# Editing a minibinder against isoamylase

Our target is isoamylase from Amycolatopsis, possibly a single domain of it.

Target sequence: MIKICQGRDGNGAKRIVFSLPADEPPGRVSVVGSFNDWTPGQHDLQPRTTGRRSATVEVAAGVTVRFRYLGEDGHWFDDPDDPGALDRVNGTPG

Starting binder sequence: GISREDYRFAMRNALRILEKLQRGEITRAQFLTRIDALLIAMFSPRNRREMRRILRREGGPEMARALN

Folding the sequences together gives this model.
């Protein structure tokens, strides 16, 4: 699940919340993308009181965001939701 | 084939990662890991291999050295 919210400073920045089920996949999951210079381990999804896990990033308006998830087993996978939602928010094809 | 947009995005990101290597901010192993992450996130296995060849050929001599 990808949720996009307004950033705190009101300058058009966006907060992107990456959320997955706590156990699907089992083990640690990183979100890896343009916002963290493609660095595994910088944004590990953390368990939340909702019973899900998530990570949040803030990106400037108009910045292209591309990403994938990396599981603890080394498996790369896509968000099950429509990845085109990020393109609509940022106005850049994905 | 690799689209012009994907070429530009991948080349820009790869050069940024290389700059960090050149400034001593990351090791060569970390550089290779980030290049792999970029290419895996953007491309099918065939296009991933092609983009790596393009980076060696068109990314400048420091890029070619770092990838080899």
């Amino acid at each position: 699940m990808i949720k996009i919210c307004q950033g705190r400073d009101g300058n058009g920045a966006k907060r992107i919340v990456f959320s997955l089920p706590a156990d699907e996949p089992p083990g640690r999951v990183s979100v890896v993308g343009s916002f963290n210079d493609w660095t595994p381990g910088q944004h590990d999804l953390q368990p939340r009181t909702t019973g899900r896990r998530s990570a949040t990033v803030e990106v400037a308006a108009g910045v292209t965001v591309r990403f994938r998830y990396l599981g603890e087993d080394g498996h790369w996978f896509d968000d099950p939701d429509d990845p085109g939602a990020l393109d609509r928010v940022n106005g850049t094809p994905g | 084939g690799i689209s012009r947009e994907d070429y530009r995005f991948a080349m820009r990101n790869a050069l940024r990662i290389l700059e960090k290597l050149q400034r001593g901010e990351i090791t060569r192993a970390q550089f290779l890991t980030r290049i792999d992450a970029l290419l895996i996130a953007m491309f099918s296995p065939r296009n991933r291999r092609e983009m790596r060849r393009i980076l060696r050929r068109e990314g400048g001599p420091e890029m070619a050295r770092a990838l080899n």

Every structure and every effect on binding described here is a computational prediction rather than a measurement.

## Y to R at position 7

Should Y to R at position 7 be adopted, the target is predicted to be held far more tightly. This position, in the binder's first helix, makes no lasting contact with the target as either tyrosine or arginine. Nearby, the binder's F9 actually stops packing against the target's W38, so the contacts do not explain the gain. We keep R7, and this mutant becomes the incumbent, the design on which we build.

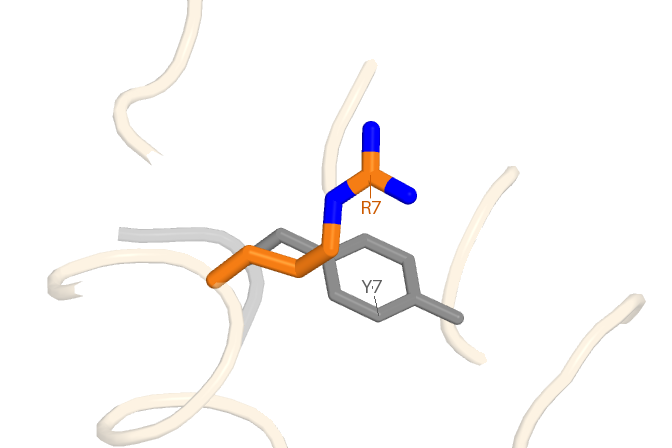
Y to R at position 7, with the old side chain gray and the new one orange; target residues, blue in close-ups, are too distant to appear. Only one of the repeated predictions is pictured each time, with dashes for its possible hydrogen bonds; some don't hold up in repeat predictions, and the text doesn't count them.

## D to Q at position 6, T to I at 33, L to I at 38, A to Y at 41

Should these four edits be made, predicted recognition of the target deteriorates sharply. In the incumbent, D6 forms a salt bridge with the target's R66. Along the binder's second helix, T33 rests on target P40, L38 on target W38, and A41 on target W38 and R68.

The mutant has no reliable bound arrangement, so we must reason from the old one. Glutamine removes the salt bridge's negative charge, and tyrosine may be too large for the alanine's space, but we cannot single out either.

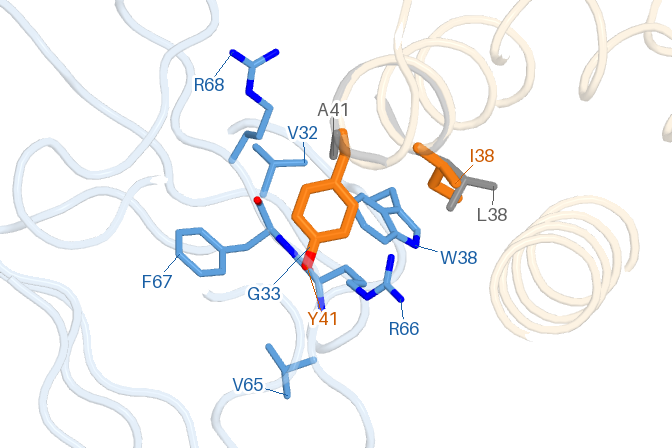
A to Y at position 41 and L to I at 38, laid onto the earlier pose, with target residues including W38, R66 and R68.

## F to Y at position 9, L to M at 38, I to L at 40, A to R at 41

Introduce these edits and what you get is a steep decline in predicted binding. The incumbent's F9 lies against the target's T64 and R66, while its L38, I40 and A41 together cover the target's W38, W76 and R68. Where the mutant sits is uncertain. Arginine at 41 would bring bulk and positive charge beside target R68, a plausible problem, though three other packing residues change with it.

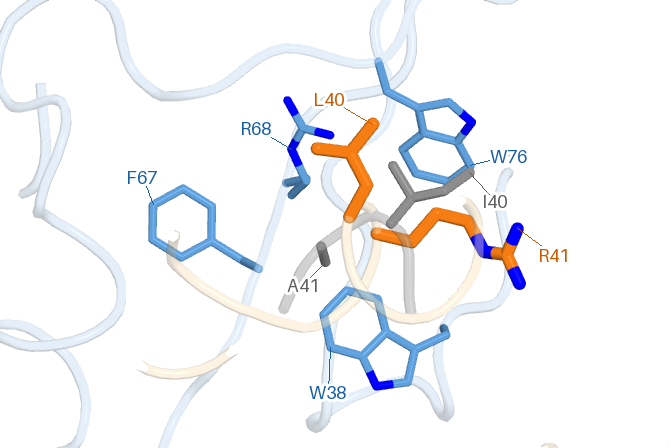
A to R at position 41 and I to L at 40, with target W38, F67, R68 and W76.

## L to F at position 38, I to M at 40

This mutant is expected to bind the target far less tightly than the incumbent. The binder's L38 and I40 each meet a target tryptophan, W38 and W76 respectively. Both replacements are hydrophobic, yet no convincing complex emerges. That suggests shape matters here as well: a rigid ring or a flexible, unbranched chain may fail to fit where a branched one does.

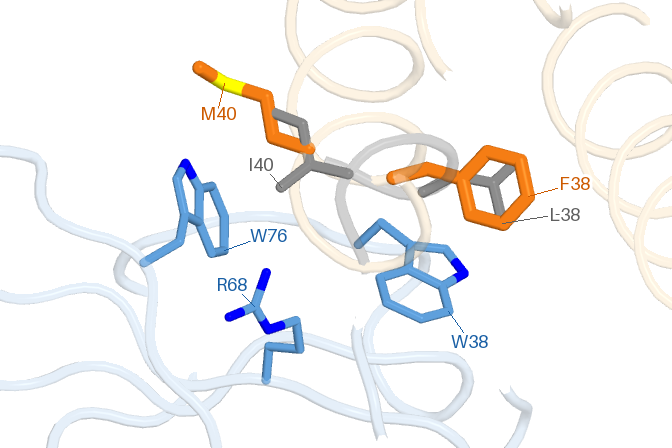
I to M at position 40 and L to F at 38, with target W38, R68 and W76.

## D to H at position 6, N to K at 13, I to L at 17, I to V at 40

Should this set be adopted, we expect the target to be held much more weakly. All four binder residues have partners on the target: D6 pairs with R66, N13 hydrogen-bonds to W38 and joins I17 in packing against it, and I40 touches W76. The mutant cannot be placed with confidence. Disrupted polar pairing could account for that, as could the shorter reach of valine.

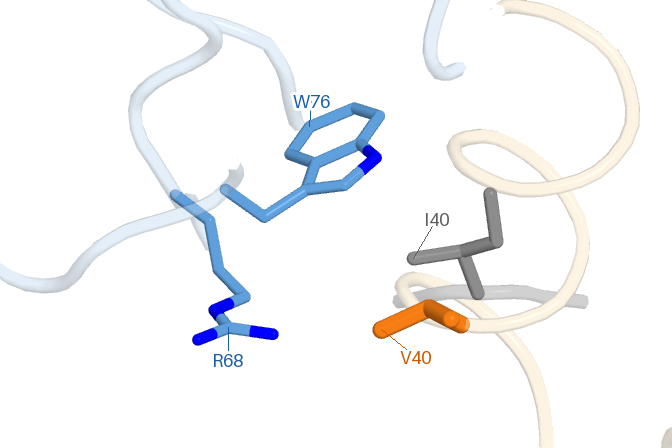
I to V at position 40, with target R68 and W76.

## K to M at position 20, A to E at 37

Should these two edits be made, modelled recognition becomes far worse. The incumbent's K20 lies against the target's D37 in a salt bridge, and its A37 sits on the target's W76. We have no trustworthy contacts for the mutant, but either edit could hurt. Methionine cannot pair with a charge, and glutamate would push a carboxylate against a largely nonpolar surface.

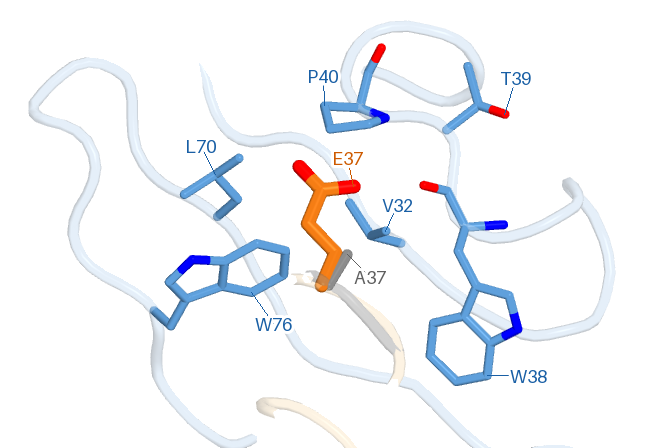
A to E at position 37, laid onto the earlier pose, with target residues including W38, P40 and W76.

## A to K at position 37

Introduce A to K at position 37 alone and you get a large drop in computed binding. The alanine's contact with the target's W76 gives way to a complex with no well-defined arrangement. Both charges have now fared badly here, although glutamate came with a second edit. The simplest inference is that this spot suits a small, nonpolar side chain.

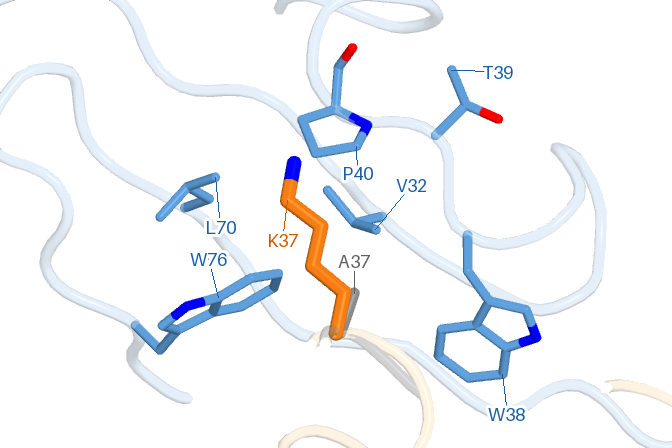
A to K at position 37, laid onto the earlier pose, with target residues including W38, P40 and W76.

## G to S at position 1

The mutant with G to S at position 1 is predicted to bind about as well as the incumbent. This is the loop at the very start of the binder, and neither glycine nor serine settles against the target. We stay with the incumbent.

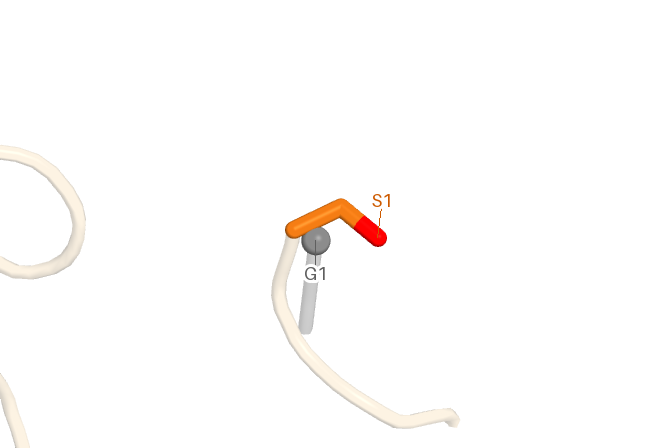
G to S at position 1, with no target residue near enough to draw.

## R to Q at positions 23 and 48

Should both edits be adopted, the target is expected to be held about equally tightly. Binder position 23, in the first helix, has no regular target partner before or after. The binder's R48, in the third helix, sits near the target's R68, and glutamine removes that meeting of positive charges. Relieving a repulsion sounds helpful, but this pair brings no clear benefit and we do not keep it.

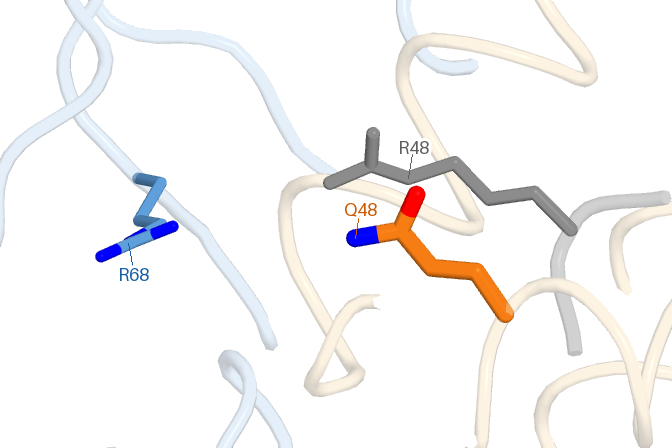
R to Q at position 48, with target R68.

## R to E at position 8, R to Q at 48

Should this pair be made, predicted recognition improves. Again Q48 removes a positive charge near the target's R68, while binder position 8, in the first helix, makes no persistent target contact in either form.

Since Q48 gave no clear gain in the previous mutant, the benefit may depend on E8 or on the combination. A less positive binder might suit the target's arginines, but no new contact demonstrates that. The new incumbent carries R7, E8 and Q48.

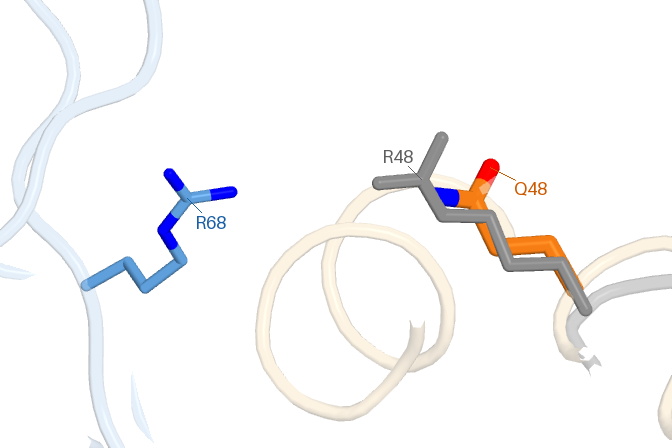
R to Q at position 48, shown with the target's R68.

## R to W at position 52

Introduce R to W at position 52 and what you get is a decline in predicted binding. Neither side chain at this site in the binder's third helix engages the target consistently, so the contacts leave the loss unexplained. R52 stays.

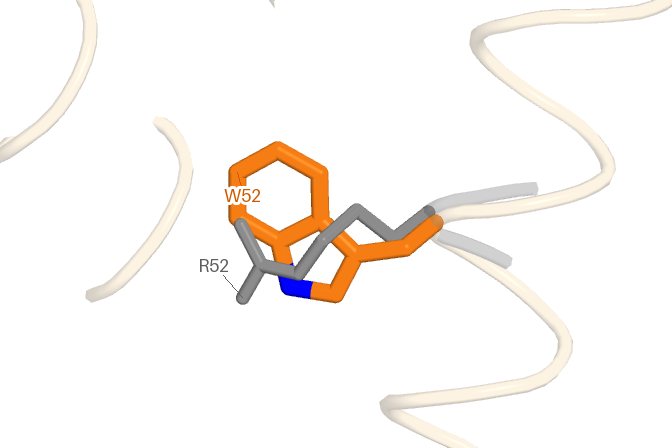
R to W at position 52, with no target residue close enough to show.

## G to S at position 1, D to K at 36, I to F at 40, M to F at 51

This mutant should, by prediction, bind the target more tightly than the incumbent. Of the four binder positions, only 40 is in steady contact with the target, before or after. Like isoleucine, F40 lies on the target's W76 and keeps a backbone hydrogen bond to the target's R68. Elsewhere, the binder's S3 and D6 gain hydrogen bonds to the backbone of target R88, and its A37 gains packing against target P40.

An aromatic ring may suit the tryptophan, and the added contacts hint at a small shift in seating. No mutant isolates F40, however, and S1 alone made little difference earlier. We carry all four edits into the new incumbent.

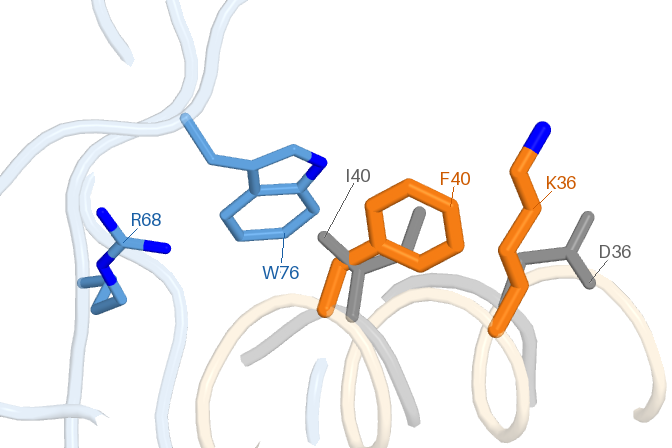
I to F at position 40 and D to K at 36, with target R68 and W76.

## L to F at position 38, F to L at 43

Should these edits be adopted, the modelled hold on the target becomes far weaker. The incumbent's L38 presses against target W38, whereas its loop residue F43 only grazes target L86 and D87. The mutant finds no dependable placement. F38 has now appeared in two heavy losses, which suggests crowding at the tryptophan, although each time it has a companion edit.

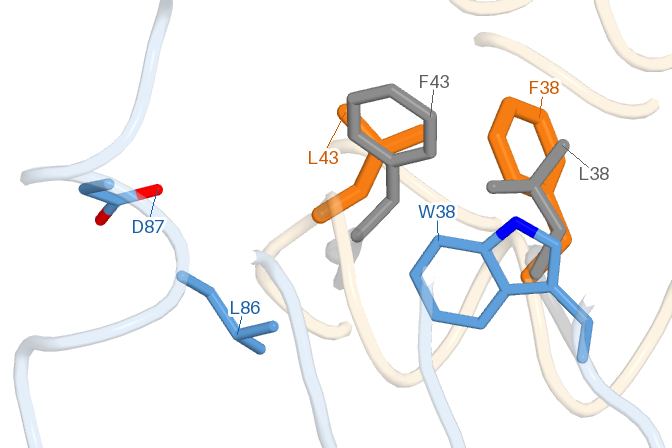
L to F at position 38 and F to L at 43, with target W38, L86 and D87.

## A to E at position 41

Should A to E at position 41 be made, recognition is predicted to deteriorate severely. The incumbent's A41 nestles among the target's W38, R68 and W76. You might expect glutamate to pair with that arginine, but no credible bound structure results. Probably the space is too tight, and burying a charge between tryptophans costs too much. A size limit would also fit the earlier losses involving tyrosine and arginine here.

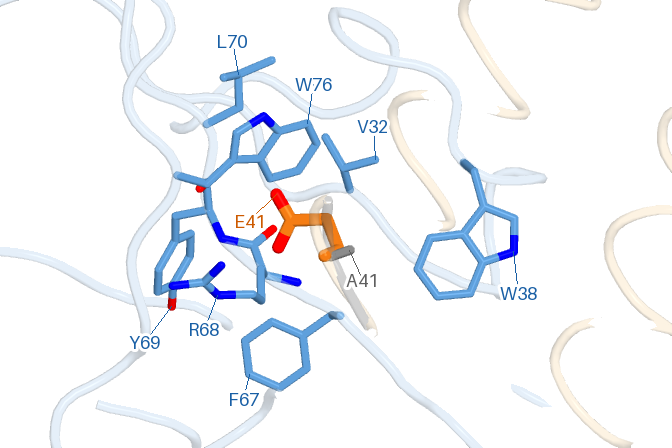
A to E at position 41, laid onto the earlier pose, with target residues including W38, R68 and W76.

## F to Q at position 9, R to Y at 16, A to E at 41, N to K at 47

Introduce these four and you get a major fall in expected binding. In the incumbent, F9 covers the target's S34, T64 and R66, R16 forms a salt bridge with target D37, and N47 touches and hydrogen-bonds to target D87. The mutant's contacts are unresolved. Because E41 is very damaging by itself, we learn little about the other three edits.

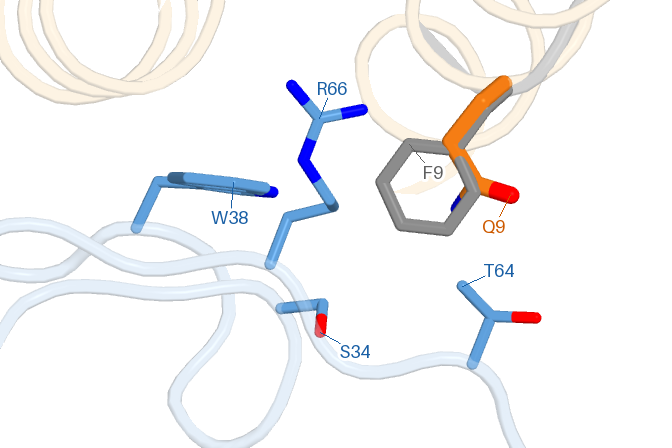
F to Q at position 9, laid onto the earlier pose, with target S34, W38, T64 and R66.

## E to Q at position 5, R to L at 34, M to Y at 42, S to H at 44

This mutant is computed to bind much less tightly than the incumbent. The binder's E5 merely brushes target N90 and G91, but its R34 lies along target W38 and T39 and hydrogen-bonds to the latter. Its M42 touches target W38 and bonds backbone to backbone with target D87, which the binder's S44 also holds through hydrogen bonds.

Without a reliable structure for the mutant, we can only infer causes. Leucine has no side-chain hydrogen bond to offer, and the rings at 42 and 44 may disturb the close approach to target D87.

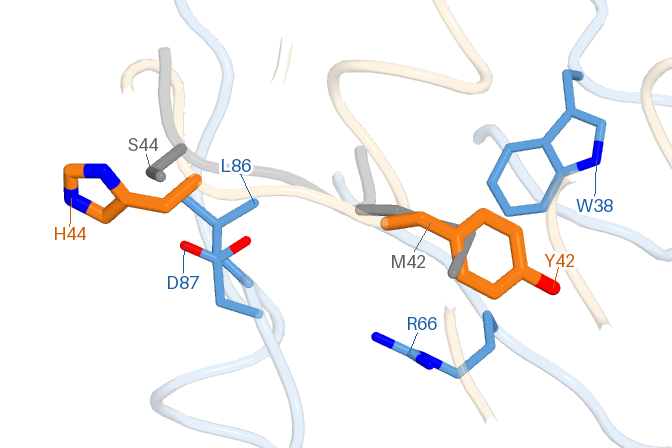
M to Y at position 42 and S to H at 44, laid onto the earlier pose, with target W38, R66, L86 and D87.

## F to Y at position 9

Should F to Y at position 9 be adopted, the target is predicted to be held far more weakly. The binder's F9 fits against the target's S34, T64 and R66, and one added hydroxyl leaves the whole placement in doubt. Perhaps that hydroxyl lacks room, or is buried without a partner. Either reading fits the earlier mutants with tyrosine or glutamine here, though both carried other edits.

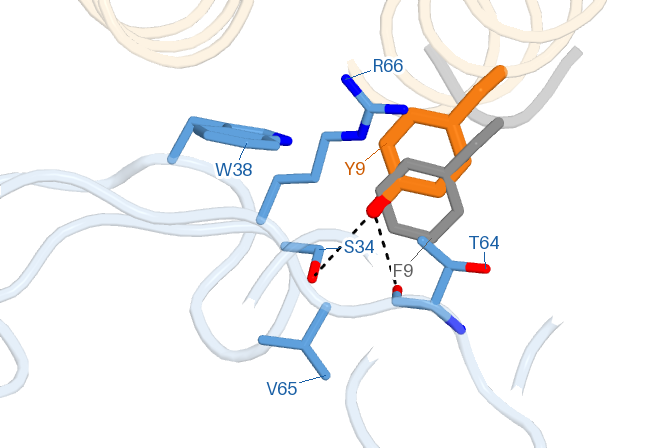
F to Y at position 9, with target residues including S34, T64 and R66.

## The resulting design and what the target wants

The best design overall is the incumbent carrying S1, R7, E8, K36, F40, Q48 and F51. It is predicted to bind far better than the starting design, and its interface is modelled with confidence.

Final binder sequence: SISREDREFAMRNALRILEKLQRGEITRAQFLTRIKALLFAMFSPRNQREFRRILRREGGPEMARALN

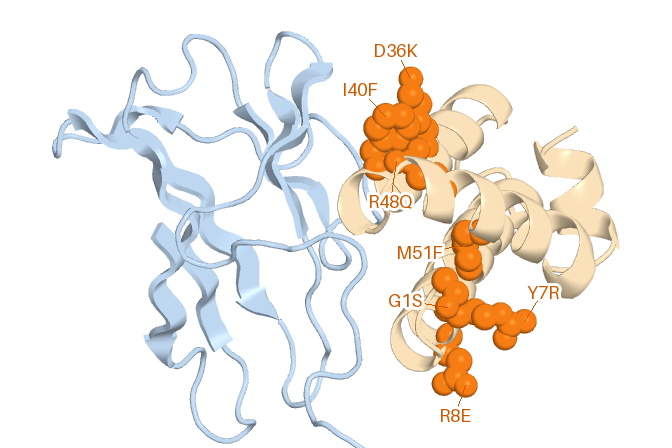
The whole final complex, with the target pale blue, the binder pale orange and the side chains that differ from the start as orange spheres.

The predictions favor a close, nonpolar fit between the binder's second helix and the target's W38 and W76. That means alanine at binder positions 37 and 41, probably leucine at 38, and a hydrophobic residue at 40, where phenylalanine is accommodated. In the first helix, they favor phenylalanine at 9, against the target's S34, T64 and R66.

Around that core, the favored design keeps a rim of polar contacts, though none is tested by a single edit. Binder D6 pairs with target R66, and binder R16 and K20 with target D37. Hydrogen bonds link binder N13 to target W38, binder R34 to target T39, binder S3 and D6 to target R88, and binder M42, S44 and N47 to target D87.

The predictions argue against long or charged side chains at binder positions 37 and 41, a hydroxyl on the ring at 9 and, less certainly, an aromatic ring at 38. Most retained edits lie outside direct contact, although tryptophan at 52 shows that such positions can also do harm. On balance, the predictions favor preserving the snug core and its polar rim while varying the residues around them.